Designing a nanobody against a Chryseobacterium DUF2442 protein

A surface that mixes acidic and hydrophobic side chains poses a double problem: a binder must cover the nonpolar groups without stranding carboxylates away from water. This site on a DUF2442 domain-containing protein from Chryseobacterium is such a surface, formed from strands and loops.

Target sequence: MKSFDIKEIIGNKGKIVFDDLSTIDISLGIENNIDNLKEDLLQVELVNGNLLDVGWNPSFDIEGYFNVCVIKDYDWMGPFYLKKCNQWNDLNELIKEAIKFNLEK

Starting nanobody sequence: QVQLQESGGGLVQAGGSLRLSCAASGSTSSIKIWGWYRQAPGKQREFVAISFGHFIKPAGSVKGRFTISRDNAKNTVYLQMNSLEPEDTAVYYCNVQTTSGEYWGQGTQVTVSA

Folding the sequences together gives this model.
């Protein structure tokens, strides 16, 4: 897999607000993408009004990690969903899981 | 710690415009969400607009009339209010959410006369 297919993953379950994630060549691995790994990678307004937010924290730090979160009622301090990972395959699965969690509550 | 200072409120005739500003100081790099809220006398505080990364959303009651924007270099969020109506009369509050907590400004009065 060379890049994420964010449009396919999201489908009709949300409106993509910002997507740098689909532009990354994930075949190069984390180390060779570090200059692209920032705190704002994907933002989606989900169909129920919640926000999906994906980023790498700390930005540009090889010891960082992906945060995948869903924000309900604009409450960043108490996210509806929050999981972390540091591998591309895991990130793909967490994004799908977060959307499913948001739809099923 | 974040400190917020609102400005730009005042008295304006219906149909007029105002631009509110909210300048943040302190640990501003930790700010994740900027918001505007308002409270009219005897009413509950209500959501007006937010800015979160690239996501911007006005409340339905002000959509098309109010626009939230940011100047990250100045650590400032703005609320451009057009086509003002008497029902928009309220104290407008700036709000931020950071990695360490939520902070509120003191508010700025907006009064719209018929």
């Amino acid at each position: 897999m060379k890049s994420f297919d964010i449009k396919e993953i999201i489908g009709n379950k949300g409106k993509i607000v910002f997507d740098d994630l689909s532009t990354i060549d994930i075949s190069l691995g984390i180390e060779n993408n570090i200059d692209n790994l920032k705190e704002d990678l994907l933002q989606v307004e989900l169909v129920n009004g919640n926000l999906l937010d994906v980023g790498w924290n700390p930005s540009f730090d090889i010891e960082g990690y992906f945060n995948v979160c869903v924000i309900k009622d604009y409450d960043w301090m108490g996210p509806f969903y929050l999981k972390k990972c540091n591998q591309w395959n895991d990130l793909n699965e967490l994004i799908k899981e977060a959307i499913k969690f948001n739809l099923e509550k | 710690q974040v400190q917020l200072q609102e400005s730009g409120g005042g008295l304006v005739q219906a149909g007029g415009s105002l631009r509110l500003s909210c300048a943040a100081s302190g640990s501003t790099s930790s700010i994740k969400i900027w918001g505007w809220y308002r409270q009219a006398p005897g009413k509950q505080r209500e959501f007006v607009a937010i800015s979160f990364g690239h996501f911007i959303k006005p409340a339905g009651s002000v959509k098309g009339r109010f626009t939230i924007s940011r100047d990250n270099a100045k650590n400032t969020v703005y609320l451009q209010m057009n086509s003002l109506e008497p029902e928009d009369t309220a104290v407008y509050y700036c709000n931020v959410q950071t990695t360490s907590g939520e902070y509120w400004g003191q508010g700025t009065q907006v009064t719209v006369s018929a």

Every structure and every effect on binding described here comes from computer prediction, not from experiment. Numbering runs sequentially along each chain rather than following an antibody scheme. Mutations are always in the binder, and each step is compared with the parent, the best design so far.

Step 1. The mutations are F to G at position 55, T to Y at 98 and S to A at 100. In CDR2, F55 rests against target V17, E45, L51 and Y74; in CDR3, T98 and S100 only graze the target around M77. This binder is predicted to engage the target far less tightly than the parent, which stays. No reliable binding arrangement emerges. Glycine removes a large nonpolar surface and loosens the backbone, a plausible cause, though the other mutations may contribute.

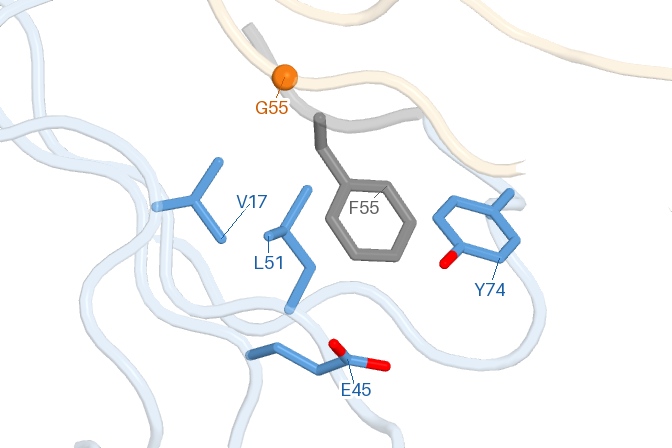
F to G at 55 near target V17, E45, L51 and Y74, with the old side chain gray, the new one orange and target residues blue. Each close-up shows one of several predicted models, with close polar atoms joined by dashes; only those that persist from model to model count as bonds in the text.

Step 2. Three CDR2 residues change: F to H at position 52, H to R at 54 and K to R at 57. F52 contacts target L51, D53, I71 and W76, H54 contacts target F18 and D40, and both hydrogen-bond to target Q43 through backbone. K57 forms a salt bridge with target E45 and a hydrogen bond with Y74. The variant's predicted affinity falls steeply, and the parent stays. Its placement is uncertain, but arginine evidently does not guarantee a fit to an acidic site.

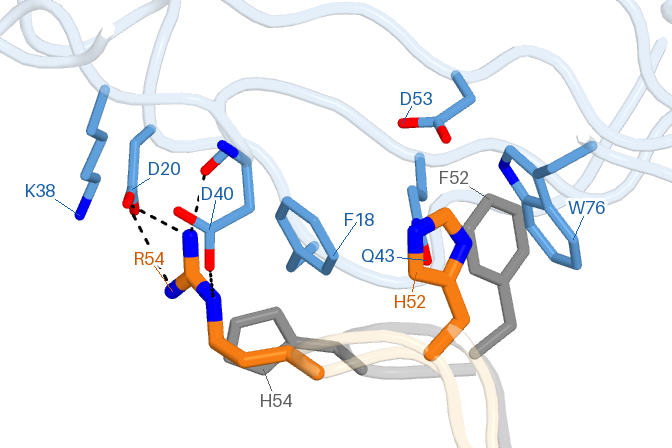
F to H at 52 and H to R at 54, near target F18, D40, Q43, D53 and W76.

Step 3. We change K to R at position 32 and T to S at 98. K32, in CDR1, pairs with target E39 and leans on W76, while T98 skims target W76 and M77. The change seems to help predicted binding, and this becomes the parent. R32 keeps the W76 contact but now bridges to target D40 and D53, and binder Q97 gains packing and a backbone hydrogen bond with target M77. Arginine's broad guanidinium group may span neighboring carboxylates better than lysine can, although S98 could share the credit.

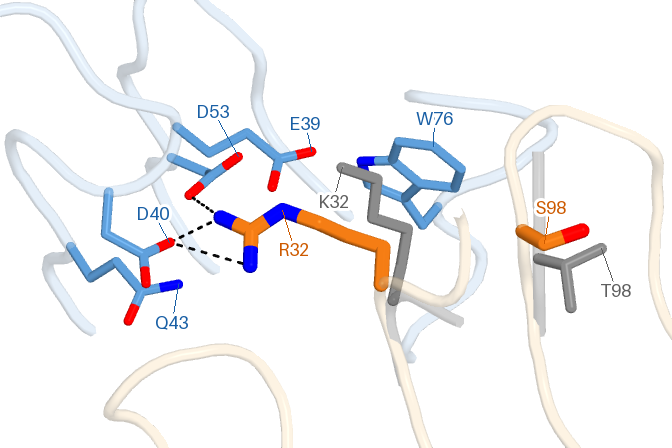
K to R at 32 and T to S at 98, with target E39, D40, D53 and W76.

Step 4. The mutations are I to L at position 50, F to I at 55 and S to D at 98. I50 touches target Y74, F55 covers target V17, E45 and L51, and S98 is peripheral. Together the substitutions reduce predicted affinity, so the parent stands. L50 still meets Y74, I55 trades E45 for Q43 without the former backbone hydrogen bond, and binder Q97 loses its packing against target M77. The branched isoleucine may fit less well, and D98 adds negative charge facing an acidic target.

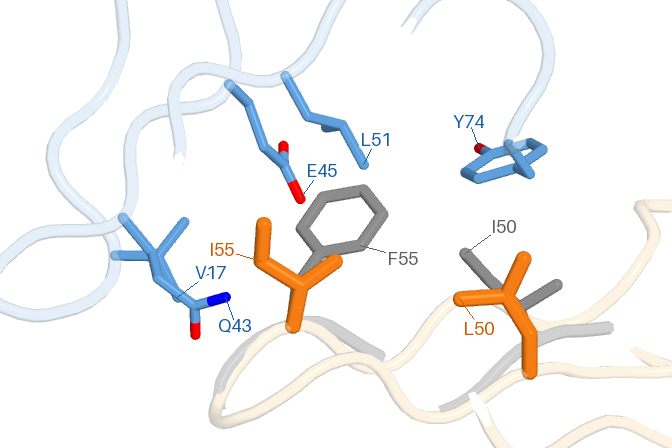
I to L at 50 and F to I at 55, with target V17, Q43, E45, L51 and Y74.

Step 5. We change R to K at position 32 and F to H at 52. R32 pairs with target D40 and D53, and F52 lies among target L51, I71 and W76. The pair is likely a major setback for binding and is dropped. K32 returns to target E39 and leaves W76. H52 hydrogen-bonds to target D53 but gives up L51, I71 and the backbone bond to Q43. A new polar bond apparently cannot repay the lost hydrophobic contact.

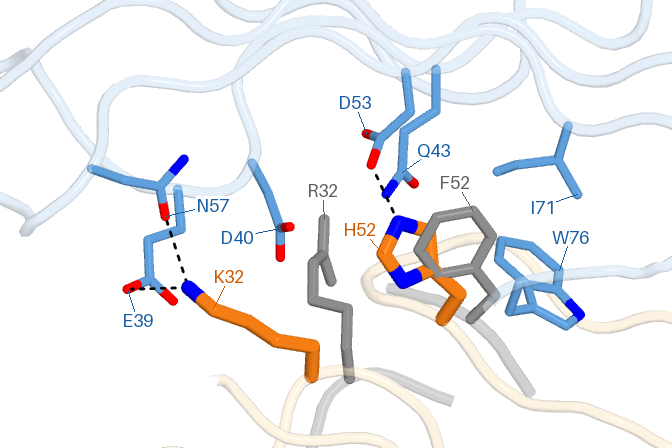
R to K at 32 and F to H at 52, with target E39, D40, D53, I71 and W76.

Step 6. The mutations are R to N at position 32, which bridges to target D40 and D53, and H to D at 54, which touches target F18 and D40. The predicted effect is strongly unfavorable for binding, and the parent stays. The model finds no dependable complex. Removing a positive charge while adding a negative one near target D40 may be costly, but their shares cannot be separated.

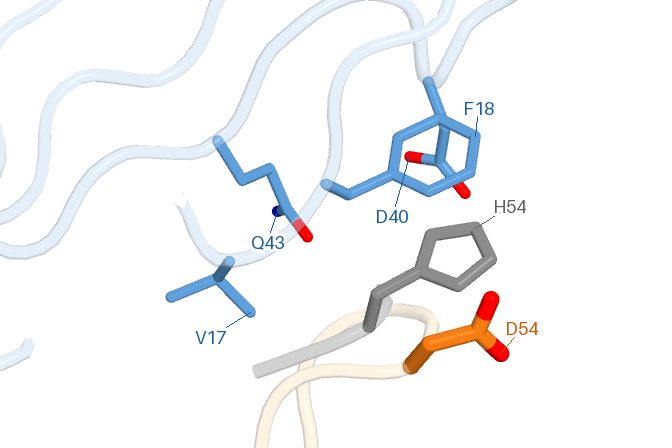
H to D at 54, laid onto the parent's pose, near target V17, F18, D40 and Q43.

Step 7. In CDR3 we change S to R at position 98, T to V at 99 and G to Y at 101. All three only brush target W76 or M77. This binder is expected to hold the target much less tightly than the parent and is set aside. The new side chains remain marginal, yet contacts shift elsewhere: binder R32 leaves target W76, and binder F52 loses target I71 and its backbone bond to Q43. Bulk at the rim may displace the center, despite some new packing.

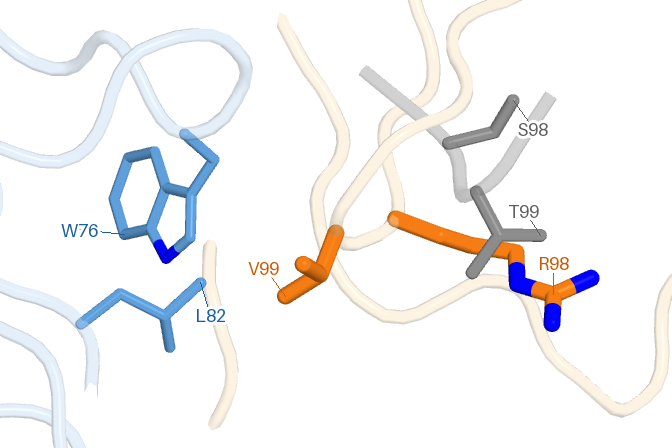
S to R at 98 and T to V at 99, with target W76 and L82.

Step 8. The mutations are F to M at position 55, over target V17, E45 and L51, and S to I at 98, at the edge near target W76 and M77. Computed affinity decreases, so the parent remains. M55 keeps V17, L51 and the backbone bond to Q43, and its packing shifts from E45 to Q43. I98 gains nothing. These modest differences do not clearly explain the loss.

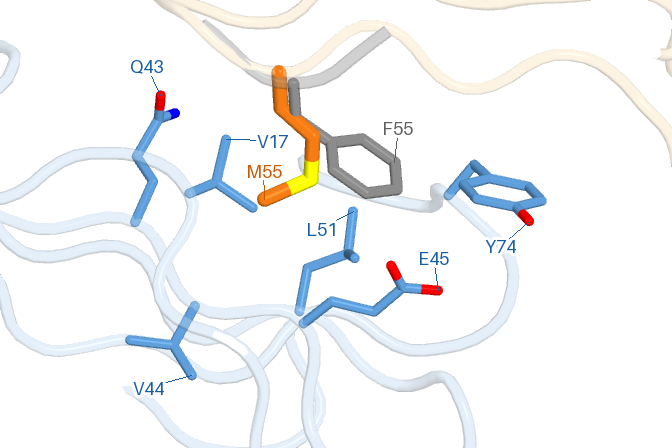
F to M at 55, with target V17, Q43, E45 and L51.

Step 9. We change F to H at position 52, F to Y at 55 and S to T at 98. The phenylalanines flank target L51, with F52 reaching I71 and F55 reaching V17; S98 is marginal. The change seems to hurt predicted binding badly and is not kept. Y55 adds a hydrogen bond to target E45 and contact with Y74, and H52 bonds to target Q43 and D53. However, H52 lacks L51 and I71, and binder R32 loses its salt bridges. Histidine may be diverting D53 from the arginine.

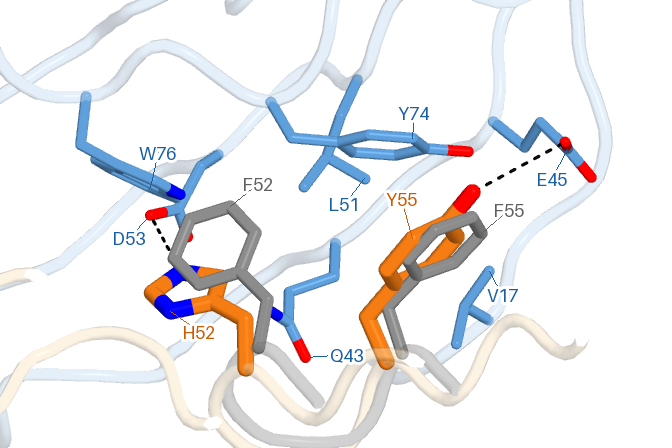
F to H at 52 and F to Y at 55, with target Q43, E45, L51, D53 and Y74.

Step 10. The mutations are R to I at position 32 and F to I at 52, both of which contact target D53 and W76. The substitutions sharply reduce predicted affinity, and the parent stays. No trustworthy pose results. Isoleucine offers neither a charge for the carboxylates nor a flat face for the tryptophan, so greasiness alone is probably insufficient.

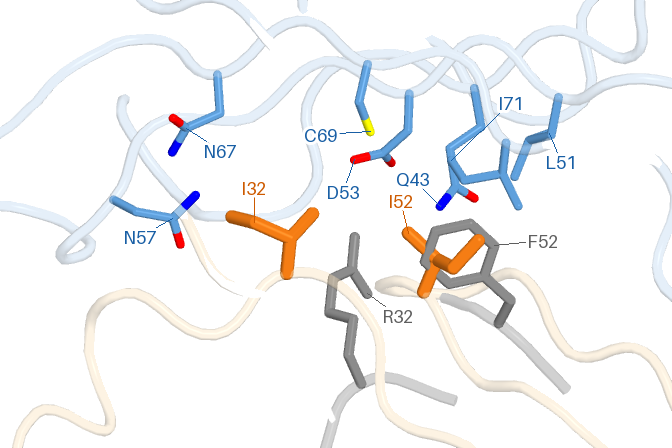
R to I at 32 and F to I at 52, with target Q43, L51, D53 and I71.

Step 11. We change I to F at position 50, beside target Y74, and G to F at 101, which grazes target M77. This is likely a setback for binding, and the parent is retained. F50 extends to target L51 and W76, while F101 stays marginal. Meanwhile binder F52 loses target I71, and binder Q97 loses its hydrogen bonds to the backbone of target Y74 and W76. The larger ring may crowd that loop, so more contact need not mean a better fit.

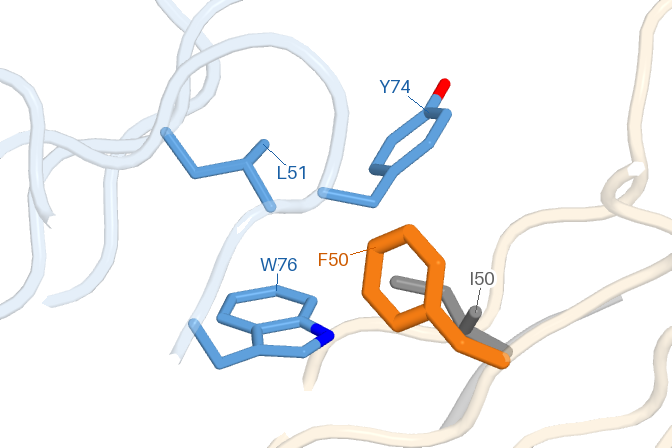
I to F at 50, with target L51, Y74 and W76.

Step 12. The mutations are R to W at position 32, F to M at 52 and G to S at 53. R32 pairs with target D40 and D53, F52 contacts target L51, I71 and W76, and G53 skims target D40 and Q43. The computed effect on binding is strongly unfavorable, and the parent stays. The binder cannot be placed with confidence. Lost charge, a lost ring at 52 or crowding at 53 could each be responsible.

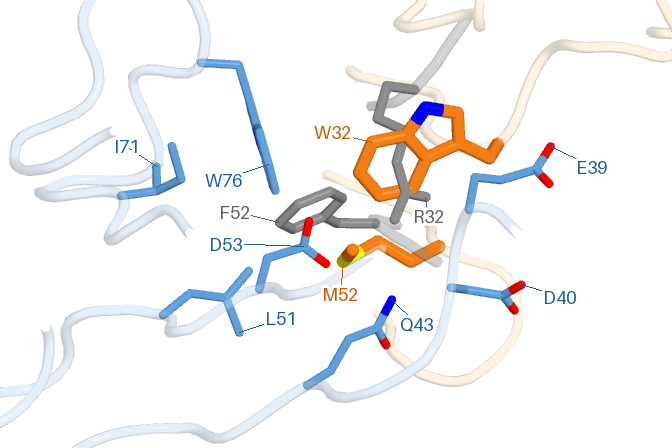
R to W at 32 and F to M at 52, with target D40, L51, D53, I71 and W76.

Step 13. We change R to K at position 32, the partner of target D40 and D53, and K to R at 57, the partner of target E45. This binder is predicted to engage the target less tightly than the parent and is discarded. R57 keeps E45 and adds target Y74, while K32 again pairs only with target E39. With step 3, this suggests that arginine is preferred at 32. The loss is milder than in step 5, which implicates H52 there.

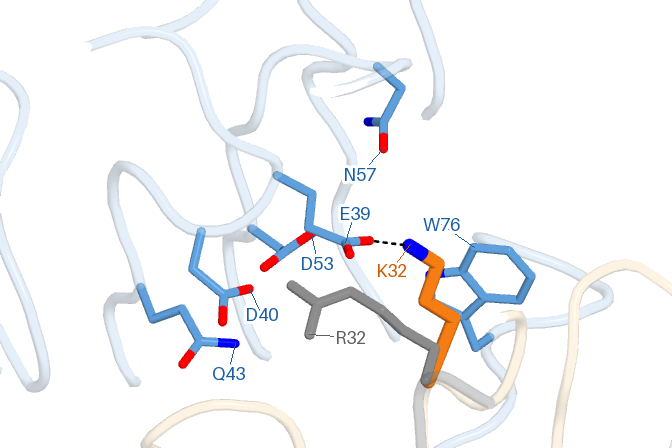
R to K at 32, with target E39, D40, D53 and W76.

Step 14. The mutations are I to M at position 33, a CDR1 residue touching target W76, and I to L at 56, which has no lasting target contact. Predicted affinity increases, and the variant becomes the parent. M33 reaches both Y74 and W76 of the target. Binder R32 adds a salt bridge to target E39, although binder F52 loses its backbone bond to Q43. Methionine's longer, flexible chain plausibly fits against both rings, though L56 might help indirectly.

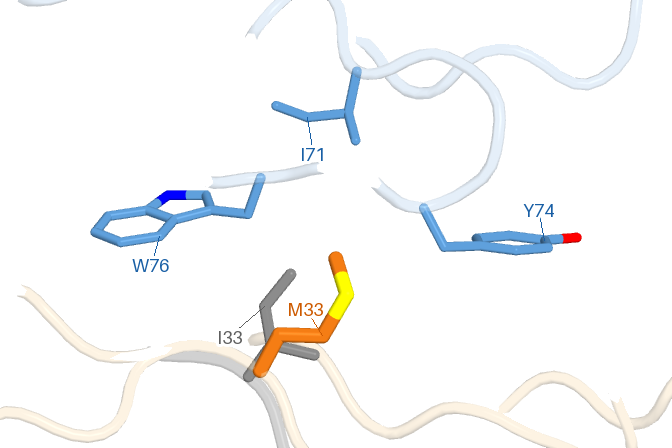
I to M at 33, with target I71, Y74 and W76.

Step 15. We change G to S at position 53 and F to P at 55. G53 sits near target D40 and Q43, and F55 now spans target V17, Q43, V44, E45 and L51. The change seems to hurt greatly in the prediction, so the parent stands. No credible complex is found. Proline restricts the backbone and removes its amide hydrogen, so either it or the loss of glycine could distort CDR2.

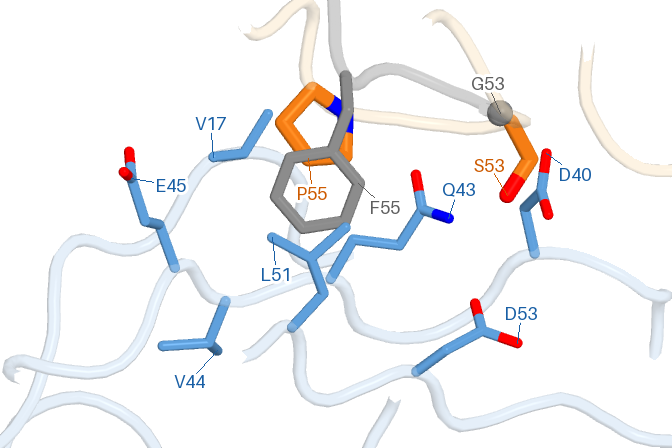
G to S at 53 and F to P at 55, laid onto the parent's pose, near target V17, D40, Q43 and L51.

Step 16. The mutations are F to H at position 52, now against target D53 and W76, and G to T at 53, beside target D40 and Q43. They greatly reduce predicted affinity and are not carried forward. The pose is again unresolved. Histidine may be too polar here, and branched threonine may not fit a turn built around glycine.

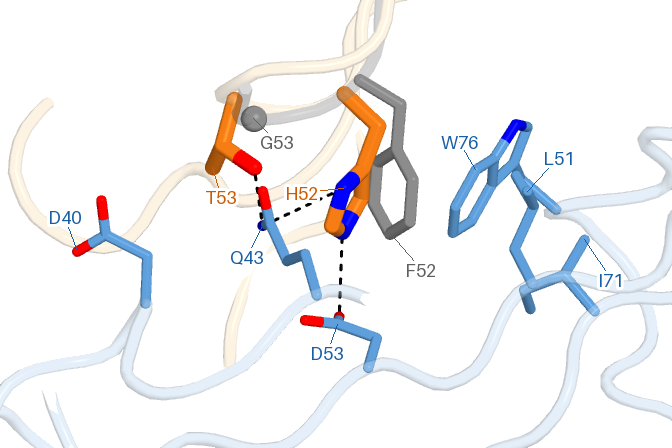
F to H at 52 and G to T at 53, with target D40, Q43, D53 and W76.

Step 17. We change H to D at position 54, F to M at 55 and G to M at 101. H54 contacts target F18, D40 and Q43, F55 covers the strands from target V17 to L51, and G101 brushes target M77. The combination is likely an improvement in binding and becomes the parent. D54 lies against target V17 and makes a backbone-to-backbone hydrogen bond with it. M55 touches target V17 and E45, and M101 stays peripheral. Binder F52 gains target V17 and Q43, and binder S30 bonds to target E39, while R32 loses its bridge to target D40. CDR2 appears to settle differently along the strand. D54 and M55 appeared in losing variants in steps 6 and 8, so their value probably depends on the accompanying residues.

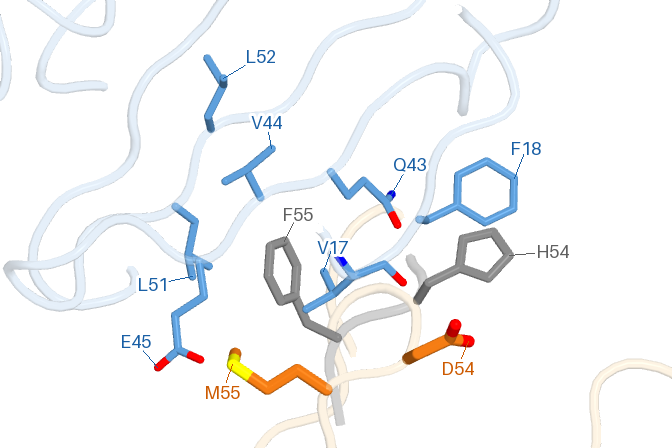
H to D at 54 and F to M at 55, with target V17, F18, Q43 and E45.

The step 17 design is the best overall, with a confidently modelled interface and far better predicted binding than the start. It carries the new residues R32, M33, D54, M55, L56, S98 and M101.

Final sequence: QVQLQESGGGLVQAGGSLRLSCAASGSTSSIRMWGWYRQAPGKQREFVAISFGDMLKPAGSVKGRFTISRDNAKNTVYLQMNSLEPEDTAVYYCNVQSTSMEYWGQGTQVTVSA

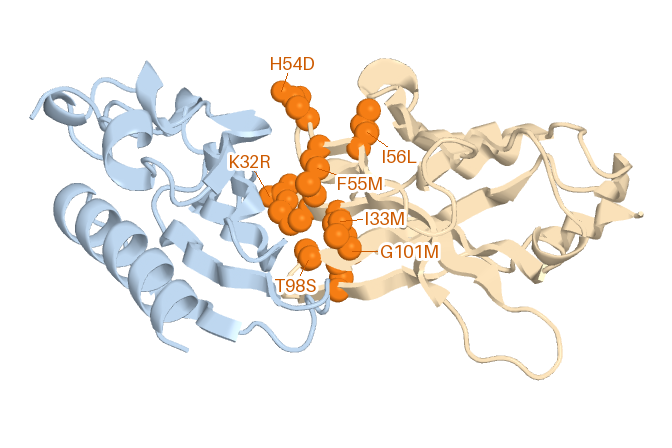
The final complex, with the target pale blue, the binder pale orange and side chains that differ from the start as orange spheres.

The predictions favor a binder that surrounds target Y74 and W76 with nonpolar surface: methionine at 33, the original F47 and I50, and phenylalanine at 52, which also reaches the strands. They favor positive charge beside the carboxylates, with arginine at 32 by target E39, D40 and D53, and lysine at 57 by target E45. Backbone hydrogen bonds complete the fit, linking binder G53 to target Q43, binder D54 to target V17, and binder Q97 to the Y74–W76 loop. Position 55 suits a sizeable hydrophobic side chain, phenylalanine or methionine depending on context.

The predictions disfavor replacing R32, F52 or G53, placing glycine or proline at 55, and enlarging 50 to phenylalanine. Bulk at 98 and 101 adds little direct contact. Because every step combines mutations, these preferences remain inferences about individual positions.